# Fitting a minibinder to a basic patch on a Bacillota response regulator

A surface rich in arginine and lysine poses a chemical problem: its charges are comfortable in water, and a binder must repay the cost of displacing that water. This site, on a two-component response regulator from Bacillota (possibly a single domain of the protein), mixed such charges with small nonpolar patches.

Target sequence: MIDFDKRKVIVDDVEVHLTPIEYNILSLLAKHHGKVLTHNFIIKEIWGSVIGNETKSLRVFMATLRRKIEKQPANPRYIITEVGVGYRLNDE

Starting binder, a 91-residue minibinder: SNFDFEGLSSEELLRRAMELAEELANSKEVSPEFVSAARSFRRDVRQAPGNDELIRTQVEIFMGDYGSLEDSEDPLVRELIQAMRAFAARQ

The target's helices presented K56, R59, A63, R66 and R67, with P73, A74, V83 and G84 in loops and T81 on a strand. The binder faced them with helix 2, helix 3 and the following loop. All structures and binding outcomes here were computed, and none was measured. Each round was compared with the working design, the best one up to that point. Changes always refer to binder residues.

## Helix 3 and the target's arginines

Round 1 made the changes E60D and M63K in helix 3. E60 had formed a salt bridge with target R67 and rested on target P73, while M63 lay against target A74. Predicted binding was greatly reduced, and the binder could not be placed reliably. A lysine facing a nonpolar spot on a basic surface was a plausible cause, though the shorter acid may have contributed.

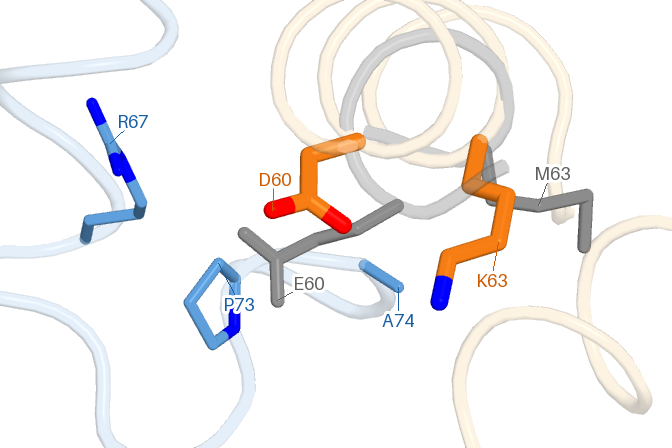
E60D and M63K near target R67, P73 and A74, with old side chains gray, new ones orange and target residues blue. Dashes in these pictures mark polar contacts in a single prediction; the text goes by what most predictions agree on, which may be fewer bonds.

Round 2 combined E33Q, E60S and D65S. E33, in helix 2, had hydrogen-bonded to the backbone of target G84. E60 had paired with target R67, and D65 with target R59 and R66, also hydrogen-bonding to target T81. The variant came out far behind in the prediction, without a dependable binding mode. Removing so much negative charge probably left the arginines uncompensated.

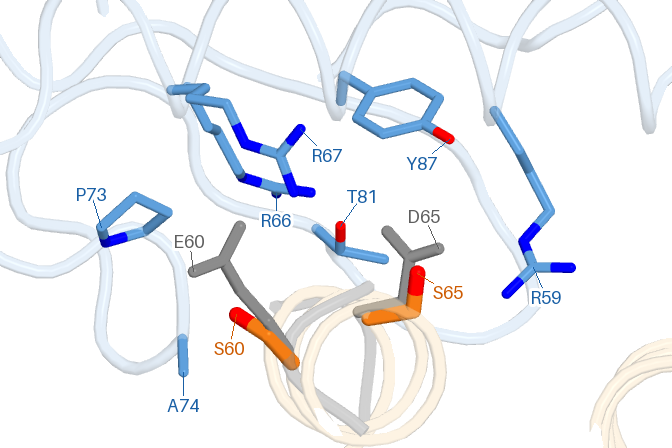
D65S and E60S laid onto the earlier design's pose, near target R59, R66, R67 and T81.

## The contacts around target V83

Round 3 paired E33Q with S68N, replacing the hydrogen-bond partner of target G84 and a loop serine that grazed target V83. This was expected to hurt binding. Q33 only brushed target V83 and G84, and N68 made no lasting contact. Binder D65 lost its bridge to target R66, and L69 left target V83. Binder E53 gained a bridge to target R67 and I61 met target V60, but binder R56 also approached the like-charged R67. The interface seemed to have shifted, perhaps because the hydrogen bond to target G84 was gone.

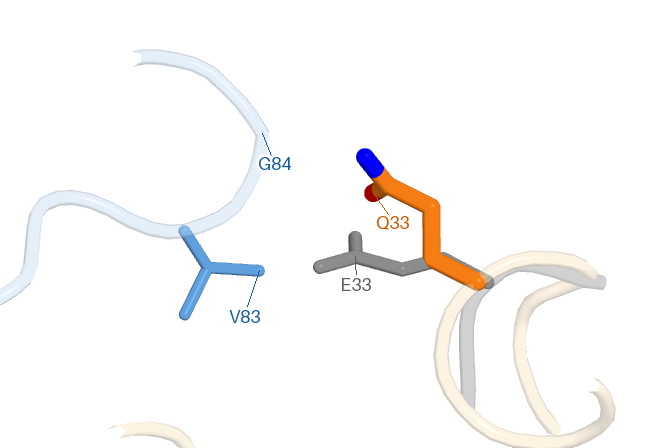
E33Q beside target V83 and G84, with the old binder laid onto the new pose.

Round 4 introduced M63V, G64F and Y66L. M63 had touched target A74 and Y66 target V83, while G64 lay loosely against target R66, P73, A74, P76 and T81. The changes were predicted to destabilize the complex severely, and its geometry became uncertain. A phenyl ring probably lacked room in the glycine's place, although the other changes could also have weakened packing.

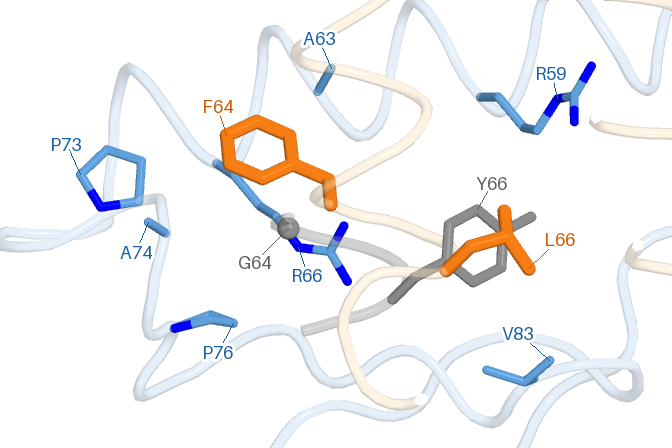
G64F and Y66L near target R66, P73, A74, P76 and V83.

In round 5, E60D, D65G and L69H altered the acids paired with target R67, R59 and R66, and the leucine resting on target V83. Predicted binding fell sharply, with no trustworthy arrangement of the chains. Glycine could not supply the charge pairing of D65, and may also have loosened the helix.

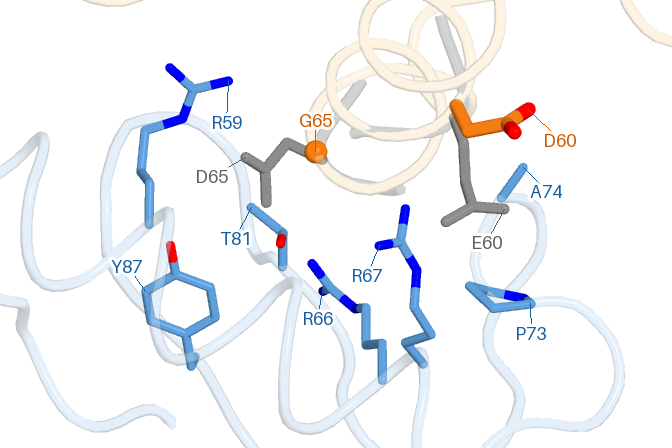
D65G and E60D laid onto the earlier design's pose, near target R59, R66, R67 and T81.

Round 6 tried E60K, I61G and Y66V, at residues that had contacted target R67 and P73, target A63, and target V83, respectively. The design came out far behind, and the prediction did not settle on a complex. Repulsion between K60 and target R67, compounded by lost nonpolar surface, was a likely explanation.

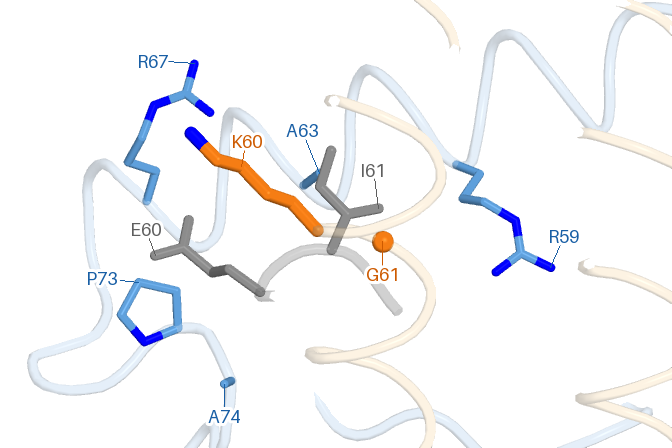
E60K and I61G near target A63, R67 and P73.

Round 7 brought E33M and L69Q, where the old residues had bonded to target G84 and leaned on target V83. Predicted binding was reduced. Both new side chains lay against target V83, and binder D65 gained packing with target T81, but the hydrogen bond to target G84 disappeared. That loss, or a polar glutamine beside valine, may have outweighed the added contact.

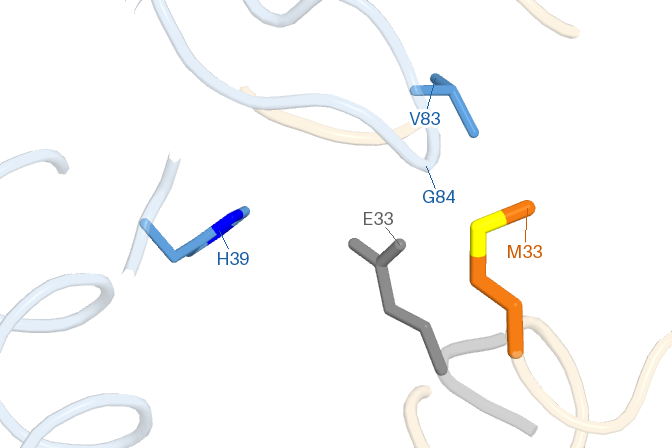
E33M near target H39, V83 and G84.

Round 8 combined G64F with Y66E, replacing the glycine close to target R66 and the ring on target V83. The pair was expected to hurt badly, and gave no reliable docking. Crowding at position 64 was again plausible, as was the cost of placing a carboxylate against valine.

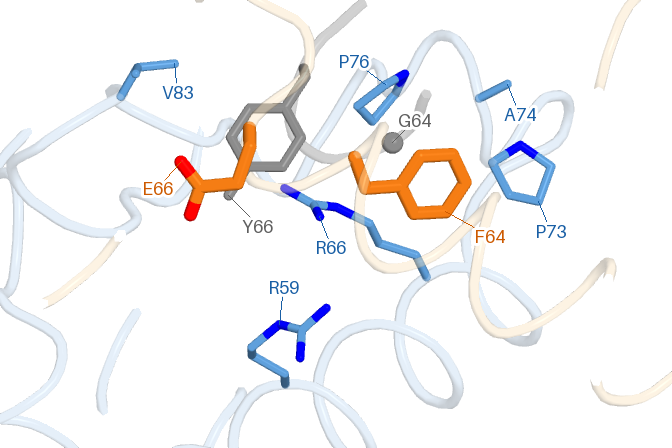
G64F and Y66E near target R59, R66, P73 and V83.

Round 9 made E33L, D65N and L69F. The old residues had engaged target G84, target R59, R66 and T81, and target V83, respectively. Predicted binding was much reduced, leaving the binder's position unresolved. Asparagine kept the shape of aspartate without its charge, which suggested that the charge mattered, but leucine also removed the hydrogen-bonding group at position 33.

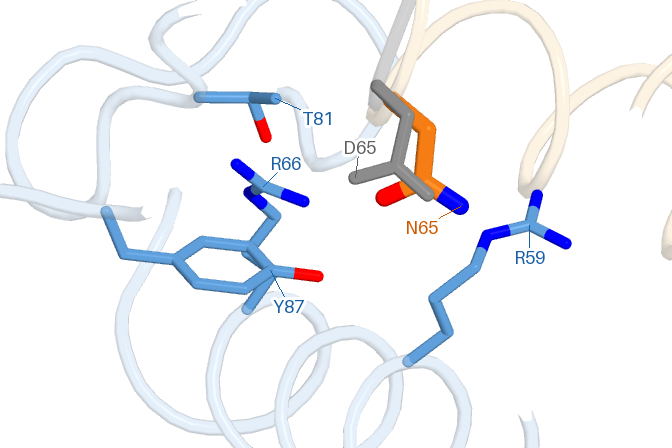
D65N laid onto the earlier design's pose, near target R59, R66, T81 and Y87.

## Position 57 and target R67

Round 10 tested T57R, M63V and S68E. T57, in helix 3, had skimmed target R67, M63 had rested on target A74, and S68 had grazed target V83. The prediction put this variant far behind and offered no credible complex. Arginine facing arginine may have been repulsive, and β-branched valine suits a helix poorly.

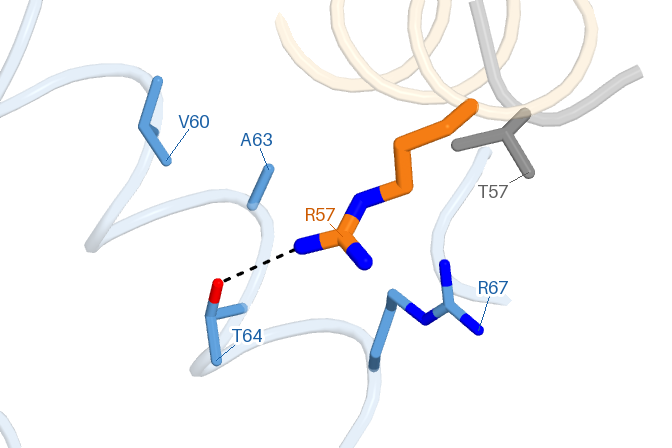
T57R near target V60, A63, T64 and R67.

Round 11 paired S31P with T57D. S31, in a loop, had no regular target contact, and T57 only just reached target R67. Predicted binding was improved, and both changes entered the working design. D57 formed a salt bridge with target R67, binder D65 settled against target T81, and P31 still made no stable contact. The new charge pair was the likeliest reason, though proline may have helped by stiffening its loop.

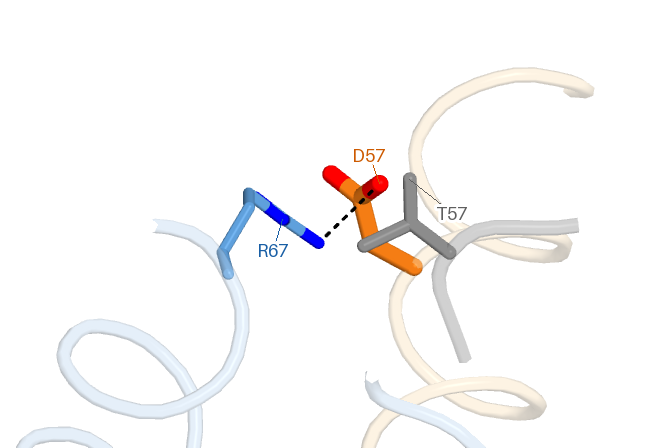
T57D beside target R67.

Round 12 introduced D44L, D57L and E60D. D44, in helix 2, had bridged to target K56, while D57 and E60 had bridged to target R67, with E60 also lying against R67 and target P73. The changes were predicted to destabilize the complex. L44 lost touch with the target, L57 merely rested on target R67, and D60 kept the bridge but not the packing. Binder E33 and E53 gained bridges to target R59 and R67, respectively, which apparently did not make up for these losses.

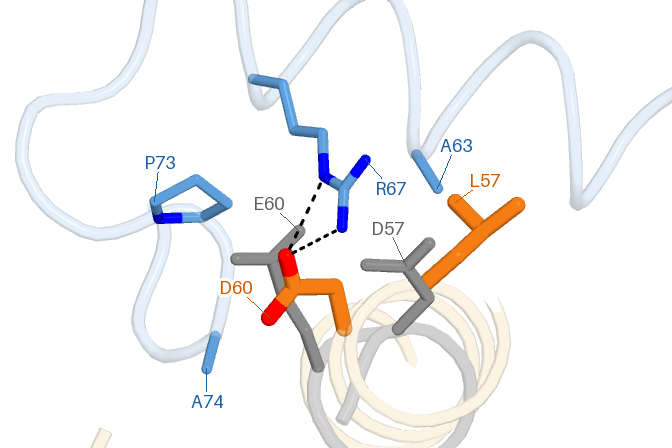
E60D and D57L near target A63, R67, P73 and A74.

## The middle of helix 3 and the face of helix 2

Round 13 combined R43W, I61D and F62Q. R43 had sat near the like-charged target K56, I61 had covered target A63, and F62 had lightly touched target R59. Predicted binding dropped steeply, and no placement was convincing. Even on this basic surface, an acid over alanine probably paid for desolvation without finding a partner.

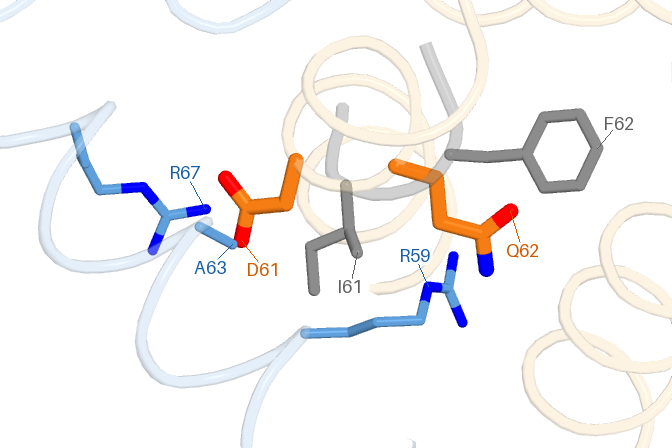
I61D and F62Q laid onto the earlier design's pose, near target R59, A63 and R67.

Round 14 made E33N and G64Y. In the working design, E33 touched and hydrogen-bonded to target G84, and the backbone of G64 hydrogen-bonded to target R66. These changes were expected to hurt greatly, and the modelled complex was unreliable. Tyrosine probably prevented the close approach that the backbone bond required.

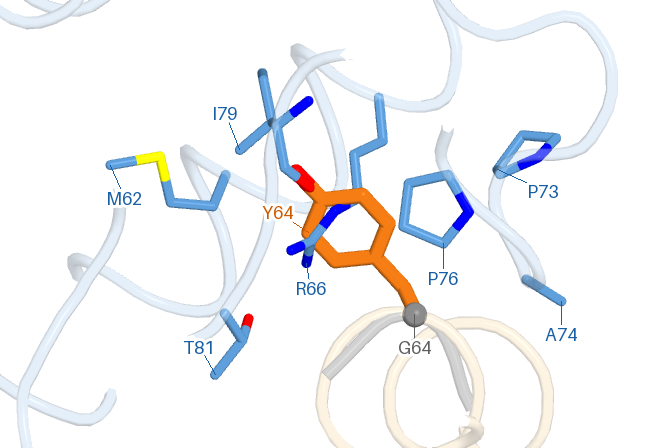
G64Y laid onto the earlier design's pose, near target R66, P73, A74, P76 and T81.

Round 15 tried E6S, R43E and M63L. E6, in a loop, had no sustained target contact, R43 lay near target K56, and M63 touched target A74. The variant came out ahead in the prediction and became the working design. L63 kept the contact with target A74, while neither S6 nor E43 engaged the target consistently. Relief of charge repulsion or a better fit by leucine could have explained the gain, but the round did not separate them.

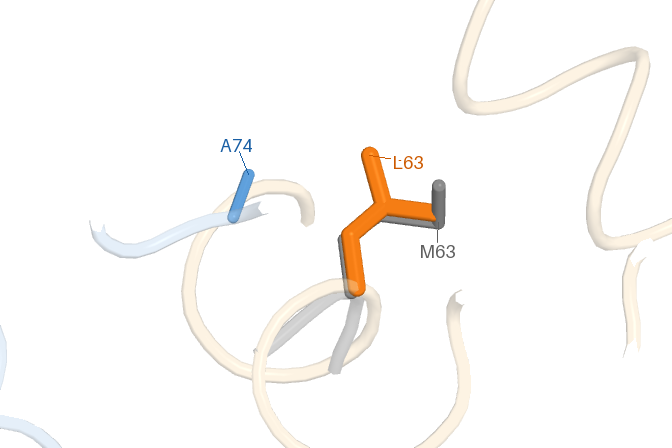
M63L beside target A74.

Round 16 brought S40H, I61R and F62Y. S40 and F62 had brushed target K56 and R59, respectively, and I61 had rested on target A63. A large loss of binding was predicted, with no well-defined complex. R61 would have put a long cation on a nonpolar spot flanked by arginines, a likely penalty.

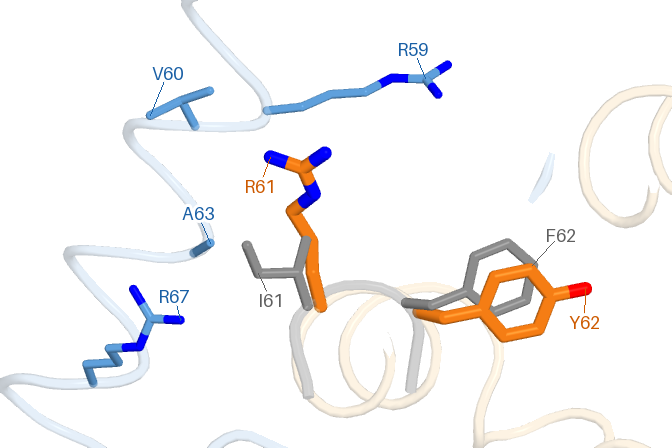
I61R and F62Y near target R59, V60, A63 and R67.

Round 17 paired D57K with G64A, altering the salt bridge to target R67 and the residue whose backbone bonded to target R66. Predicted binding was greatly reduced, and the binder's orientation became uncertain. The charge reversal could have been enough, so whether a methyl group alone would crowd position 64 remained open.

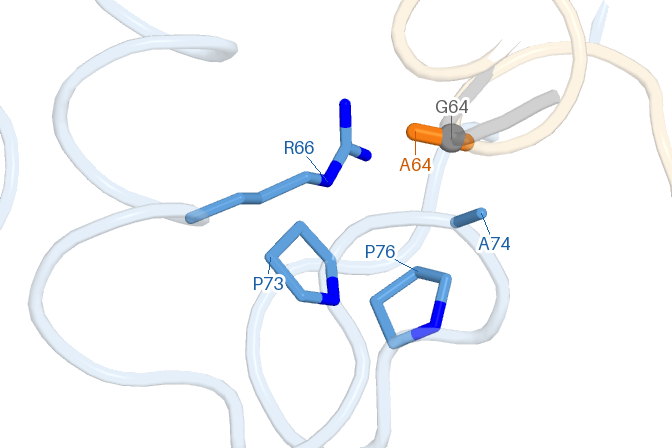
G64A near target R66, P73, A74 and P76.

Round 18 combined E33D, S40D and Y66F. E33 had touched target V83 and bonded to target G84, S40 had grazed target K56, and Y66 had lain on target V83. The changes were predicted to stabilize the complex and were kept. D33 retained its contacts and added target H39, D40 lay against target K56 and bridged to target R59, and F66 stayed on target V83. Binder P31 now met target V83 and G84, and A37 met target R59, while D65 gave up its bridge to R59. Closer engagement of helix 2 seemed the likely benefit, though no single change could be credited.

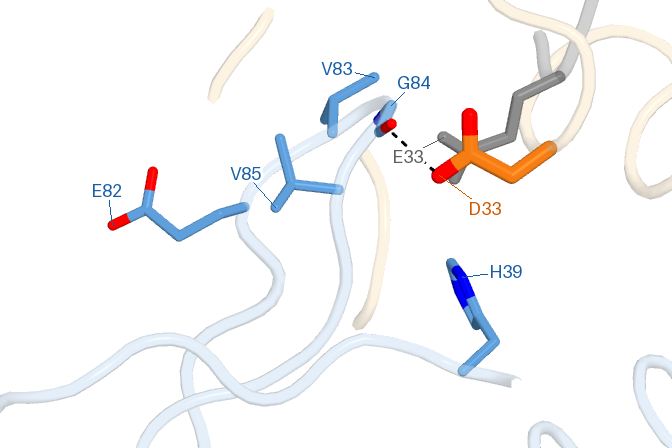
E33D near target H39, V83 and G84.

## What the target wants from a binder

The best design came from round 18 and carried E6S, S31P, E33D, S40D, R43E, T57D, M63L and Y66F. It came out far ahead of the start in the prediction, with a confidently modelled interface.

Its sequence: SNFDFSGLSSEELLRRAMELAEELANSKEVPPDFVSAARDFREDVRQAPGNDELIRDQVEIFLGDFGSLEDSEDPLVRELIQAMRAFAARQ

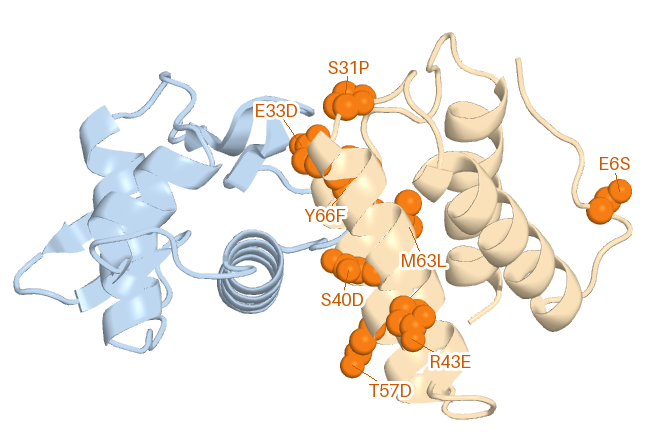
The whole final complex, with the target pale blue, the binder pale orange and side chains that differ from the start as orange spheres.

The predictions favored acids facing the target's basic residues: binder D44 at K56, D40 at R59, D65 at R66 and T81, and D57 and E60 at R67. They also favored an acid at position 33, hydrogen-bonded to the backbone of target G84.

Between these, they favored nonpolar side chains on nonpolar spots: binder I61 on target A63, L63 on target A74, and P31, F66 and L69 around target V83. Glycine was the only residue at position 64 seen in a reliably modelled complex, its backbone bonding to target R66.

The predictions argued against positive charge at binder positions 57, 60, 61 and 63, acids on the nonpolar contacts at 61 and 66, neutral replacements for the acids at 33 and 65, and bulk at 64. Because every round combined changes, these preferences were inferred from recurring patterns and were not established one residue at a time.